# Editing a nanobody against a Death-on-curing family protein

The target is a Death-on-curing family protein from Caldicellulosiruptor.

Target sequence: MIMLSIEDVLLIAKKLIERFGGTFGIRNKGLLESSLNNAFQTFDGEELYKTDVEKIAVISYSIIRNHPMIDGNKRLGISVLLILCKLNNIILEYTREEAVDLAVRIAEGSIDIEDVVEWIKKHEKK

Starting nanobody, numbered sequentially along its chain: EVQLLESGGGEVQPGGSLRLSCAASGFTFSNYIMSWYRQAPGKQREWVSEITPGGRTKYAESVKGRFTISRDNAKNTLYLQMSSLRAEDTAVYYCAKSFSFGWIPGALHWGQGTLVTVKP

Computed backbone of the complex, before any changes:
Amino acid sequence: MIMLSIEDVLLIAKKLIERFGGTFGIRNKGLLESSLNNAFQTFDGEELYKTDVEKIAVISYSIIRNHPMIDGNKRLGISVLLILCKLNNIILEYTREEAVDLAVRIAEGSIDIEDVVEWIKKHEKK
Amino acid sequence: EVQLLESGGGEVQPGGSLRLSCAASGFTFSNYIMSWYRQAPGKQREWVSEITPGGRTKYAESVKGRFTISRDNAKNTLYLQMSSLRAEDTAVYYCAKSFSFGWIPGALHWGQGTLVTVKP
């Protein structure tokens, strides 16, 4: 899986703040690091999240739920999801409103990682 | 530490061709989306084309069929082959380590640019 570095994620976050407002800053660097790394964790010697879609979903979900940045965590999480899909040849069709709705639902706690996986699959162009 | 160095700009006649190059360093070139942007005098910088790590390409409508983006991952080099050039293609052309869609700002890093001038 092609992955973004933490430096790239921070630059994306900064660009999003410049465009949409808020304060650029890291609230908790450890939470940002874990949000990116949790997708690759293992249990009993096997990866917990086996597909690229599952890994991408975990990363986006974790950024939004862990709230590692001062501002813009929802926008960052959904933006990272969309970028990682594009880097890994997962072609999505969606509206801005659908993407914003997904990020809001993650932040509210009304959906889980499996729902994010299904959202990606539903919007994947065949 | 990311460095992007464009070259190949110059003066051409309408209908002419140029090939731009961008030498990249300071990152794993093969893992990133690479783009060309341009900025005409007095105008905002605009997206021209992109190429993914897998080689998929996209173009602005204004350049489709005339410009071809390509990359050589072994040489860490991005290219733009421009043909059938028109006066409206006059601009400074920028190489970018970037991702362009929707609400996401276009470039993570920019080069310094190379000037393309199409003269009557």

All structures are computed, and so is every judgment of whether an edit strengthens, weakens or preserves binding; none is measured.

## 1. Trp103→Val

Trp103, in the nanobody's CDR3, lies against the target's Phe20, Leu82, Tyr94, Arg96 and Ala99 and hydrogen-bonds to Ser79. With valine here, predicted binding is far weaker than for the starting design, which remains the template. The mutant cannot be placed reliably on the target, probably because a short, branched side chain cannot span the surface the indole covers.

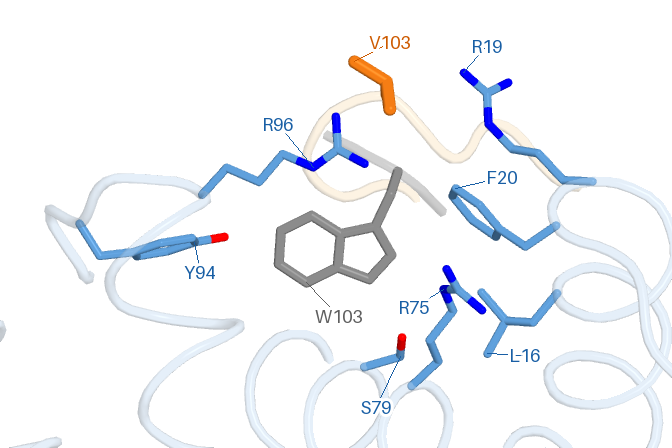
Trp103→Val, with the old side chain gray, the new one orange and target residues, including Phe20, Ser79, Tyr94 and Arg96, blue. Throughout, dashed lines are the polar contacts of just the one model drawn; the discussion ignores those that don't recur across predictions.

## 2. Lys58→Glu

In CDR2, Lys58 holds its positive charge close to the target's Lys86. The mutant is predicted to bind better and becomes the template. Glu58 finds no lasting partner, and the binder's Trp103 loses its contact with target Tyr94 in this model. The gain therefore seems to come from relieving repulsion, with no new salt bridge needed.

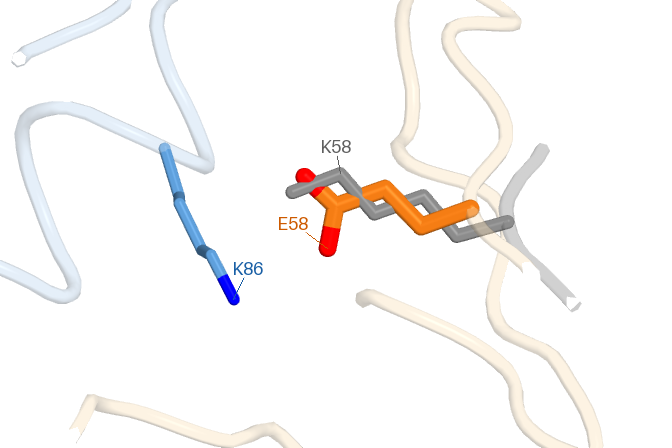
Lys58→Glu beside the target's Lys86.

## 3. Leu108→Phe

Leu108 of CDR3 rests on Leu11 in a target helix. Phenylalanine ranks higher and is carried forward. The ring keeps that contact and adds the target's Asp8 and Ile12, suggesting that a broad, flat side chain covers this helical face more fully.

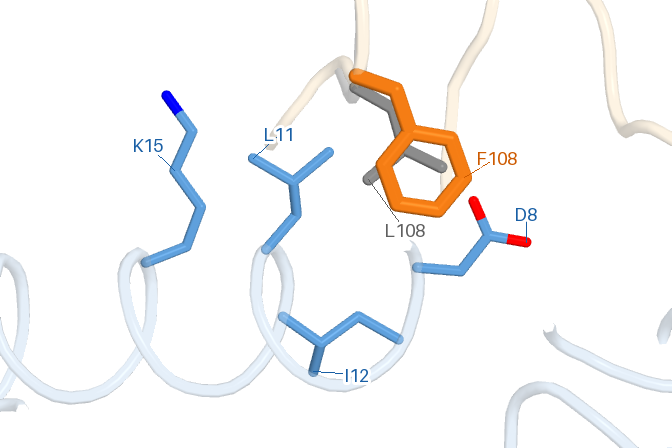
Leu108→Phe with target residues Asp8, Leu11, Ile12 and Lys15.

## 4. Phe99→Leu

The template's Phe99, also in CDR3, touches the target's Ile12, Lys15 and Ile83. Predicted binding is about the same with leucine, so Phe99 stays. Leu99 keeps Ile12 and Ile83 and meets target Asp8, while the binder's Phe108 picks up Lys15. The two hydrophobic side chains appear able to divide this surface in more than one way.

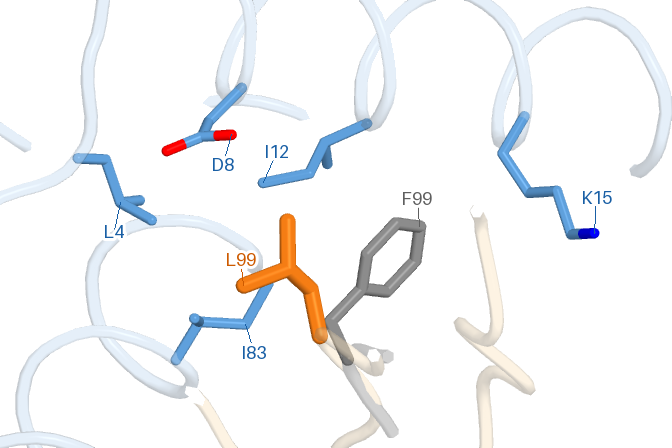
Phe99→Leu among the target's Asp8, Ile12, Lys15 and Ile83.

## 5. Trp103→Phe

In the current template, Trp103 contacts the target's Phe20, Leu82, Tyr94, Arg96 and Ala99. This mutant ranks about level and is not adopted. Phe103 reaches all of those residues except Phe20, so a single aromatic ring seems to supply coverage that valine could not.

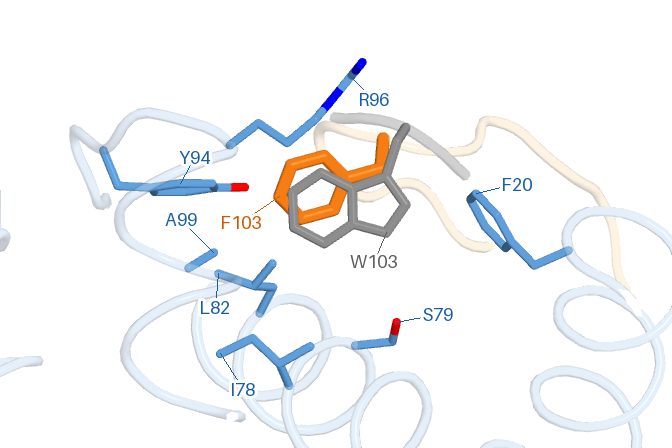
Trp103→Phe with target residues including Phe20, Leu82, Tyr94, Arg96 and Ala99.

## 6. Asn31→Arg/Thr52→Val

Asn31 in CDR1 sits against the target's Ile2, and Thr52 in CDR2 only grazes its Lys86. The predicted effect of the pair is negative, and neither edit is kept. Arg31 makes glancing contacts with target Ile2, Met3 and Leu87, while Val52 settles against Lys86. Looser packing at Ile2 or the loss of a hydroxyl near the lysine could be responsible, but this mutant cannot separate them.

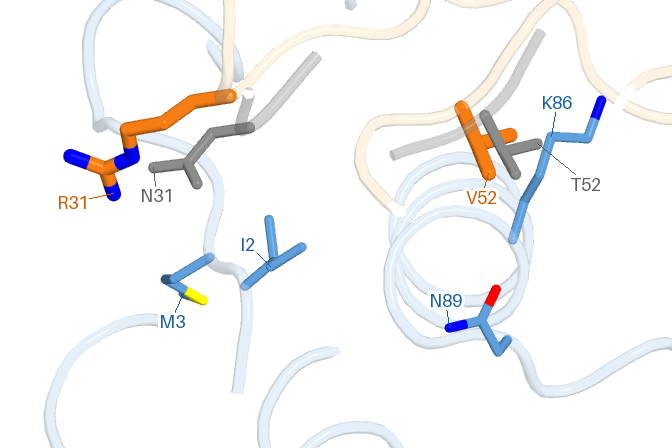
Asn31→Arg/Thr52→Val with the target's Ile2, Met3, Lys86 and Asn89.

## 7. Trp103→Met/Phe108→Val

Two CDR3 aromatics change together: Trp103, on the target patch around Phe20, Leu82 and Tyr94, and Phe108, on Asp8, Leu11 and Ile12. Predicted binding is essentially unchanged, and the template stands.

Met103 merely brushes target Arg19, and Val108 touches Leu11 and Lys15. Elsewhere, the binder's Phe99 trades Lys15 for the target's Leu4 and Asp8, and its Pro105 gains Lys15. This repacking may compensate, though the contacts do not fully explain why losing both rings costs so little.

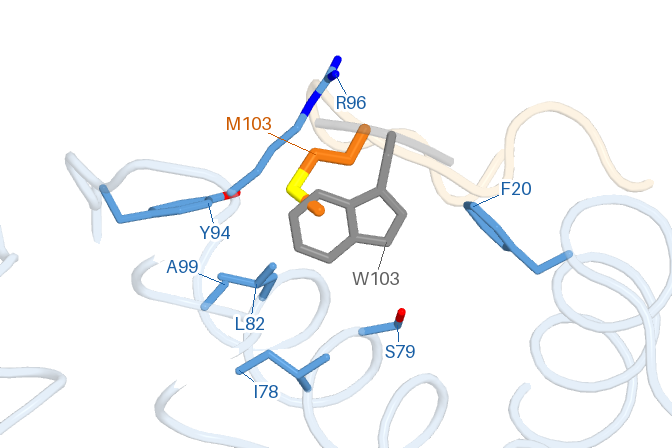
Trp103→Met with target residues including Phe20, Leu82, Tyr94 and Arg96.

## 8. Ile33→Asp/Trp103→Phe

Ile33 in CDR1 leans on the target's Lys86 and Leu87, while Trp103 covers the patch around Tyr94. The mutant is predicted to bind far worse and is set aside. No dependable bound arrangement emerges. Since Trp103→Phe alone was neutral on this template, suspicion falls on Asp33, which would put a carboxylate that is costly to desolvate where isoleucine provides nonpolar packing.

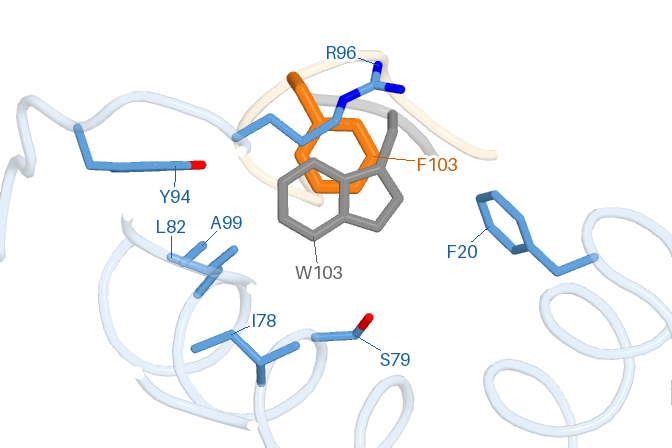
Trp103→Phe near the target's Phe20, Leu82, Tyr94 and Arg96, with the mutant laid onto the template's pose.

## 9. Ala107→Glu

Ala107 of CDR3 just reaches the target's Lys15. Glutamate ranks far lower, so alanine remains. Glu107 does form a salt bridge with Lys15, and the contacts therefore do not explain the loss. Desolvating the charge or straining the loop might outweigh the ion pair.

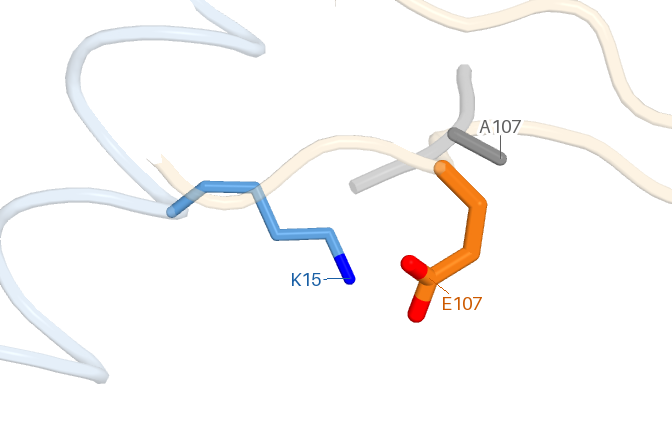
Ala107→Glu beside the target's Lys15.

## 10. Tyr32→Lys/Glu50→Trp

Tyr32 in CDR1 lies against the target's Asp8 and hydrogen-bonds to it, and Glu50 in CDR2 forms a salt bridge with target Lys86. Predicted binding is much weaker, and both edits are dropped. The modelled complex is too uncertain to read new contacts from. Removing two polar interactions while adding a bulky indole plausibly unseats the nanobody, though neither edit can be singled out.

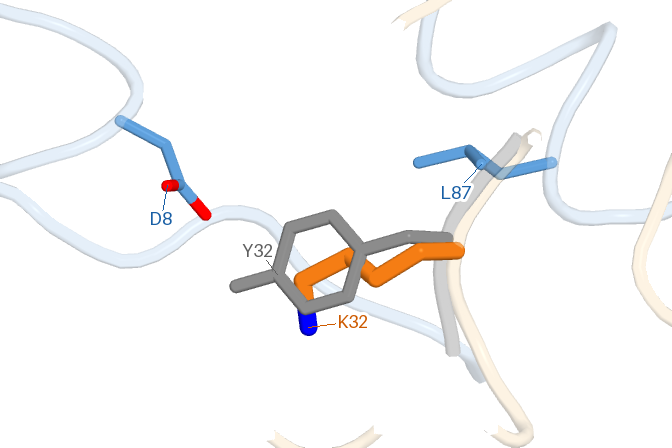
Tyr32→Lys near the target's Asp8 and Leu87, with the mutant superimposed on the template's pose.

## 11. Thr57→Ala/Ile104→Phe

Thr57 in CDR2 has no persistent contact with the target, whereas Ile104 in CDR3 touches its Leu16 and Phe20. Together the edits have a positive predicted effect, and both enter the template. Ala57 still has no partner, while Phe104 lies along the target helix at Lys15, Leu16 and Arg19. An aromatic face suits leucine and the aliphatic stems of lysine and arginine, a plausible source of the gain, although the edits were not tested separately.

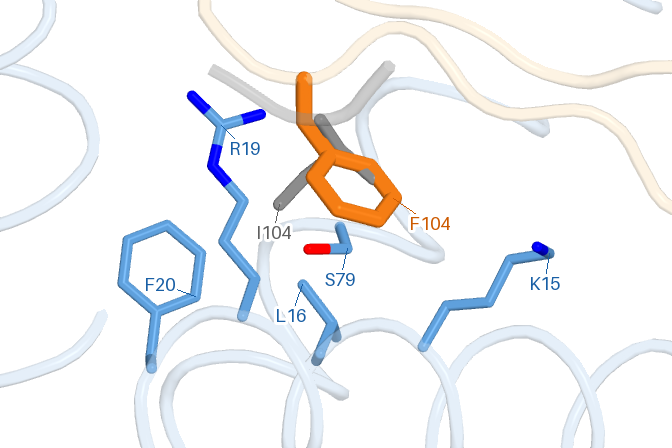
Ile104→Phe with target residues including Lys15, Leu16, Arg19 and Phe20.

## 12. Pro105→Arg/Gly106→Asp

Of these CDR3 neighbours, Pro105 skims the target's Arg19 and Gly106 makes no consistent contact. The mutant is predicted to bind far better and takes over as the template.

Asp106 rests against target Lys15 and forms a salt bridge with it, while Arg105 has no stable partner. The binder's Gly102 gains a backbone hydrogen bond to target Tyr94, and its Ser100 loses one to Lys86. Replacing proline and glycine changes which backbone shapes are accessible, so loop adjustment may contribute along with the charge pair. The contrast with Glu107 suggests that the placement of an acid near Lys15 matters.

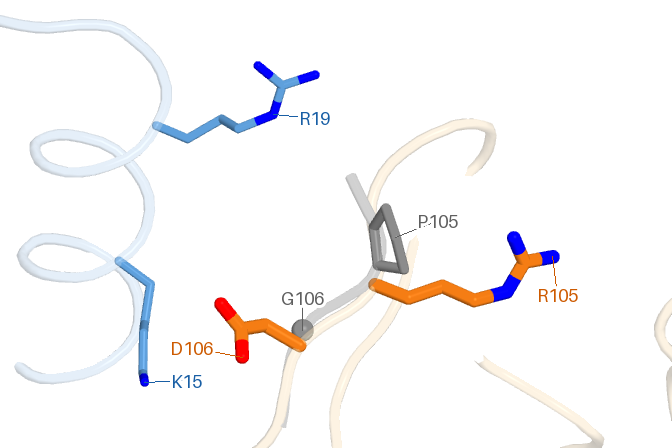
Pro105→Arg/Gly106→Asp with the target's Lys15 and Arg19.

## 13. Arg56→Met

Arg56 of CDR2 lies on Ile91 in a target loop. Methionine makes no appreciable difference to predicted binding, and arginine is retained. Met56 keeps the Ile91 contact, and the binder's Phe101 gains one with target Leu16. The long aliphatic chain probably matters more here than the charge.

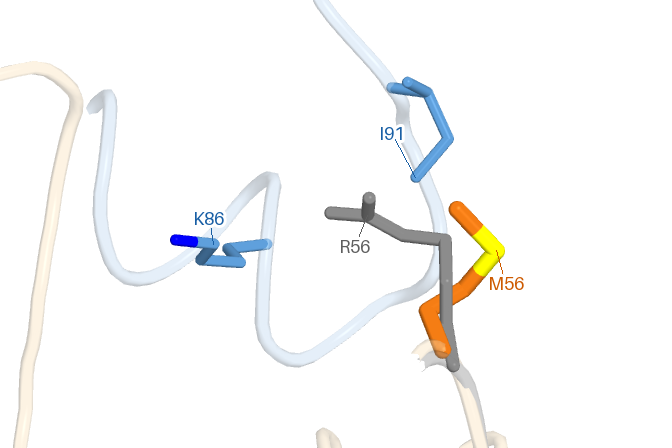
Arg56→Met near the target's Lys86 and Ile91.

## 14. Phe99→Leu/Arg105→Lys

Phe99 contacts the target's Ile12, Lys15 and Ile83, while Arg105 has no regular partner. This pair ranks far below the template and is discarded.

Leu99 keeps Ile12 and Lys15 but loses Ile83, and Lys105 comes close to the like-charged target Lys86. The binder's Thr52 loses its packing against Lys86, while its Ala107 gains a backbone hydrogen bond to Lys15. Repulsion within a rearranged interface is a reasonable explanation. However, Leu99 was neutral only in an earlier version of CDR3, so it may share the cost.

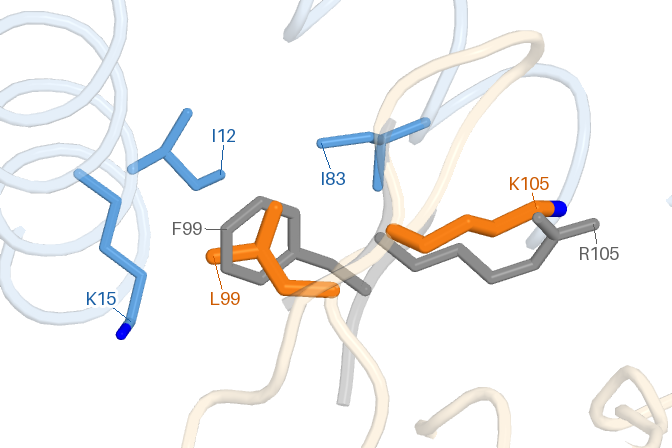
Phe99→Leu/Arg105→Lys with the target's Ile12, Lys15 and Ile83.

## 15. Phe108→Ile

The binder's Phe108 spans target Asp8, Leu11 and Ile12. With isoleucine, predicted binding is weaker, so the ring stays. Ile108 reaches only Leu11, and the salt bridge from the binder's Asp106 to target Lys15 disappears. As with the original leucine, reduced coverage of the helix is a likely cause. Valine was tolerated here, but alongside Met103 in an earlier loop that repacked.

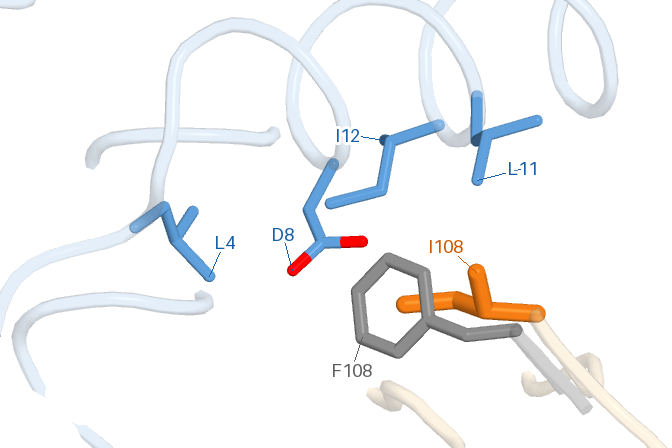
Phe108→Ile with the target's Leu4, Asp8, Leu11 and Ile12.

## 16. Asn31→Arg

Asn31, against the target's Ile2, now changes on its own. The mutant ranks about even with the template, which keeps asparagine. Arg31 only brushes target Ile2 and Leu87, so close packing here seems dispensable. This points to Val52, or the combination, as the problem in mutant 6, although the template has changed since then.

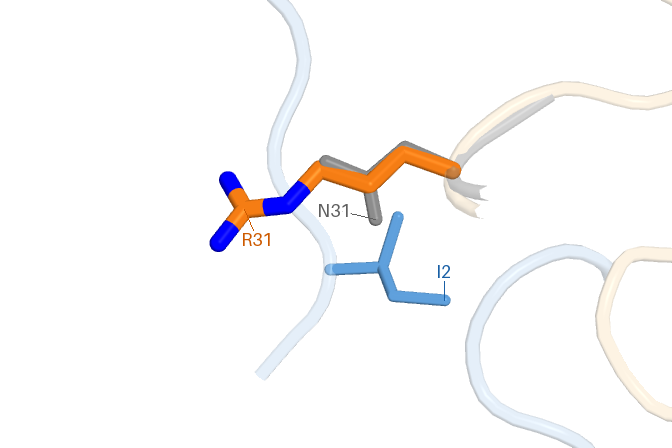
Asn31→Arg beside the target's Ile2.

## The final design

The best design is mutant 12, which carries Thr57→Ala/Lys58→Glu/Ile104→Phe/Pro105→Arg/Gly106→Asp/Leu108→Phe. It is predicted to bind far better than the starting nanobody, and its interface is modelled with confidence.

Final sequence: EVQLLESGGGEVQPGGSLRLSCAASGFTFSNYIMSWYRQAPGKQREWVSEITPGGRAEYAESVKGRFTISRDNAKNTLYLQMSSLRAEDTAVYYCAKSFSFGWFRDAFHWGQGTLVTVKP

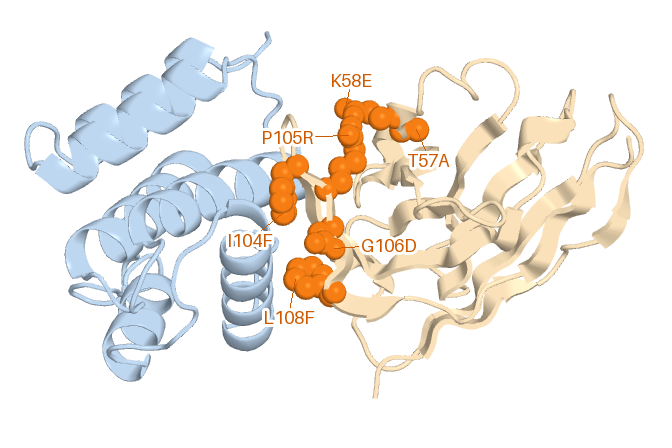
The final complex, with the target pale blue, the nanobody pale orange and side chains that differ from the start as orange spheres.

## What this target wants from a binder

The predictions favor a CDR3 that lays broad hydrophobic side chains along the target's helices: Phe108 on Asp8, Leu11 and Ile12, and Phe104 on Leu16, Arg19 and Phe20. The binder's Phe99 and Phe101 extend this packing around target Ile83. Near target Tyr94 and Arg96, binder position 103 accepts tryptophan or phenylalanine, and methionine was tolerated in one combination.

The favored charges complement two target lysines. Lys15 pairs with the binder's Asp106, in a loop that also carries Arg105. Lys86 pairs with the binder's Glu50, with glutamate preferred to lysine at nearby position 58. In CDR1, the predictions support keeping Ile33 against target Lys86 and Leu87 and Tyr32 hydrogen-bonded to Asp8, although these two and Glu50 were changed only in double mutants.

The predictions argue against valine at binder position 103, glutamate at 107, and leucine or isoleucine at 108. Less directly, they disfavor aspartate at 33, valine at 52 and lysine at 105. A new salt bridge alone does not ensure stronger predicted binding; it apparently has to sit where the loop can accommodate it.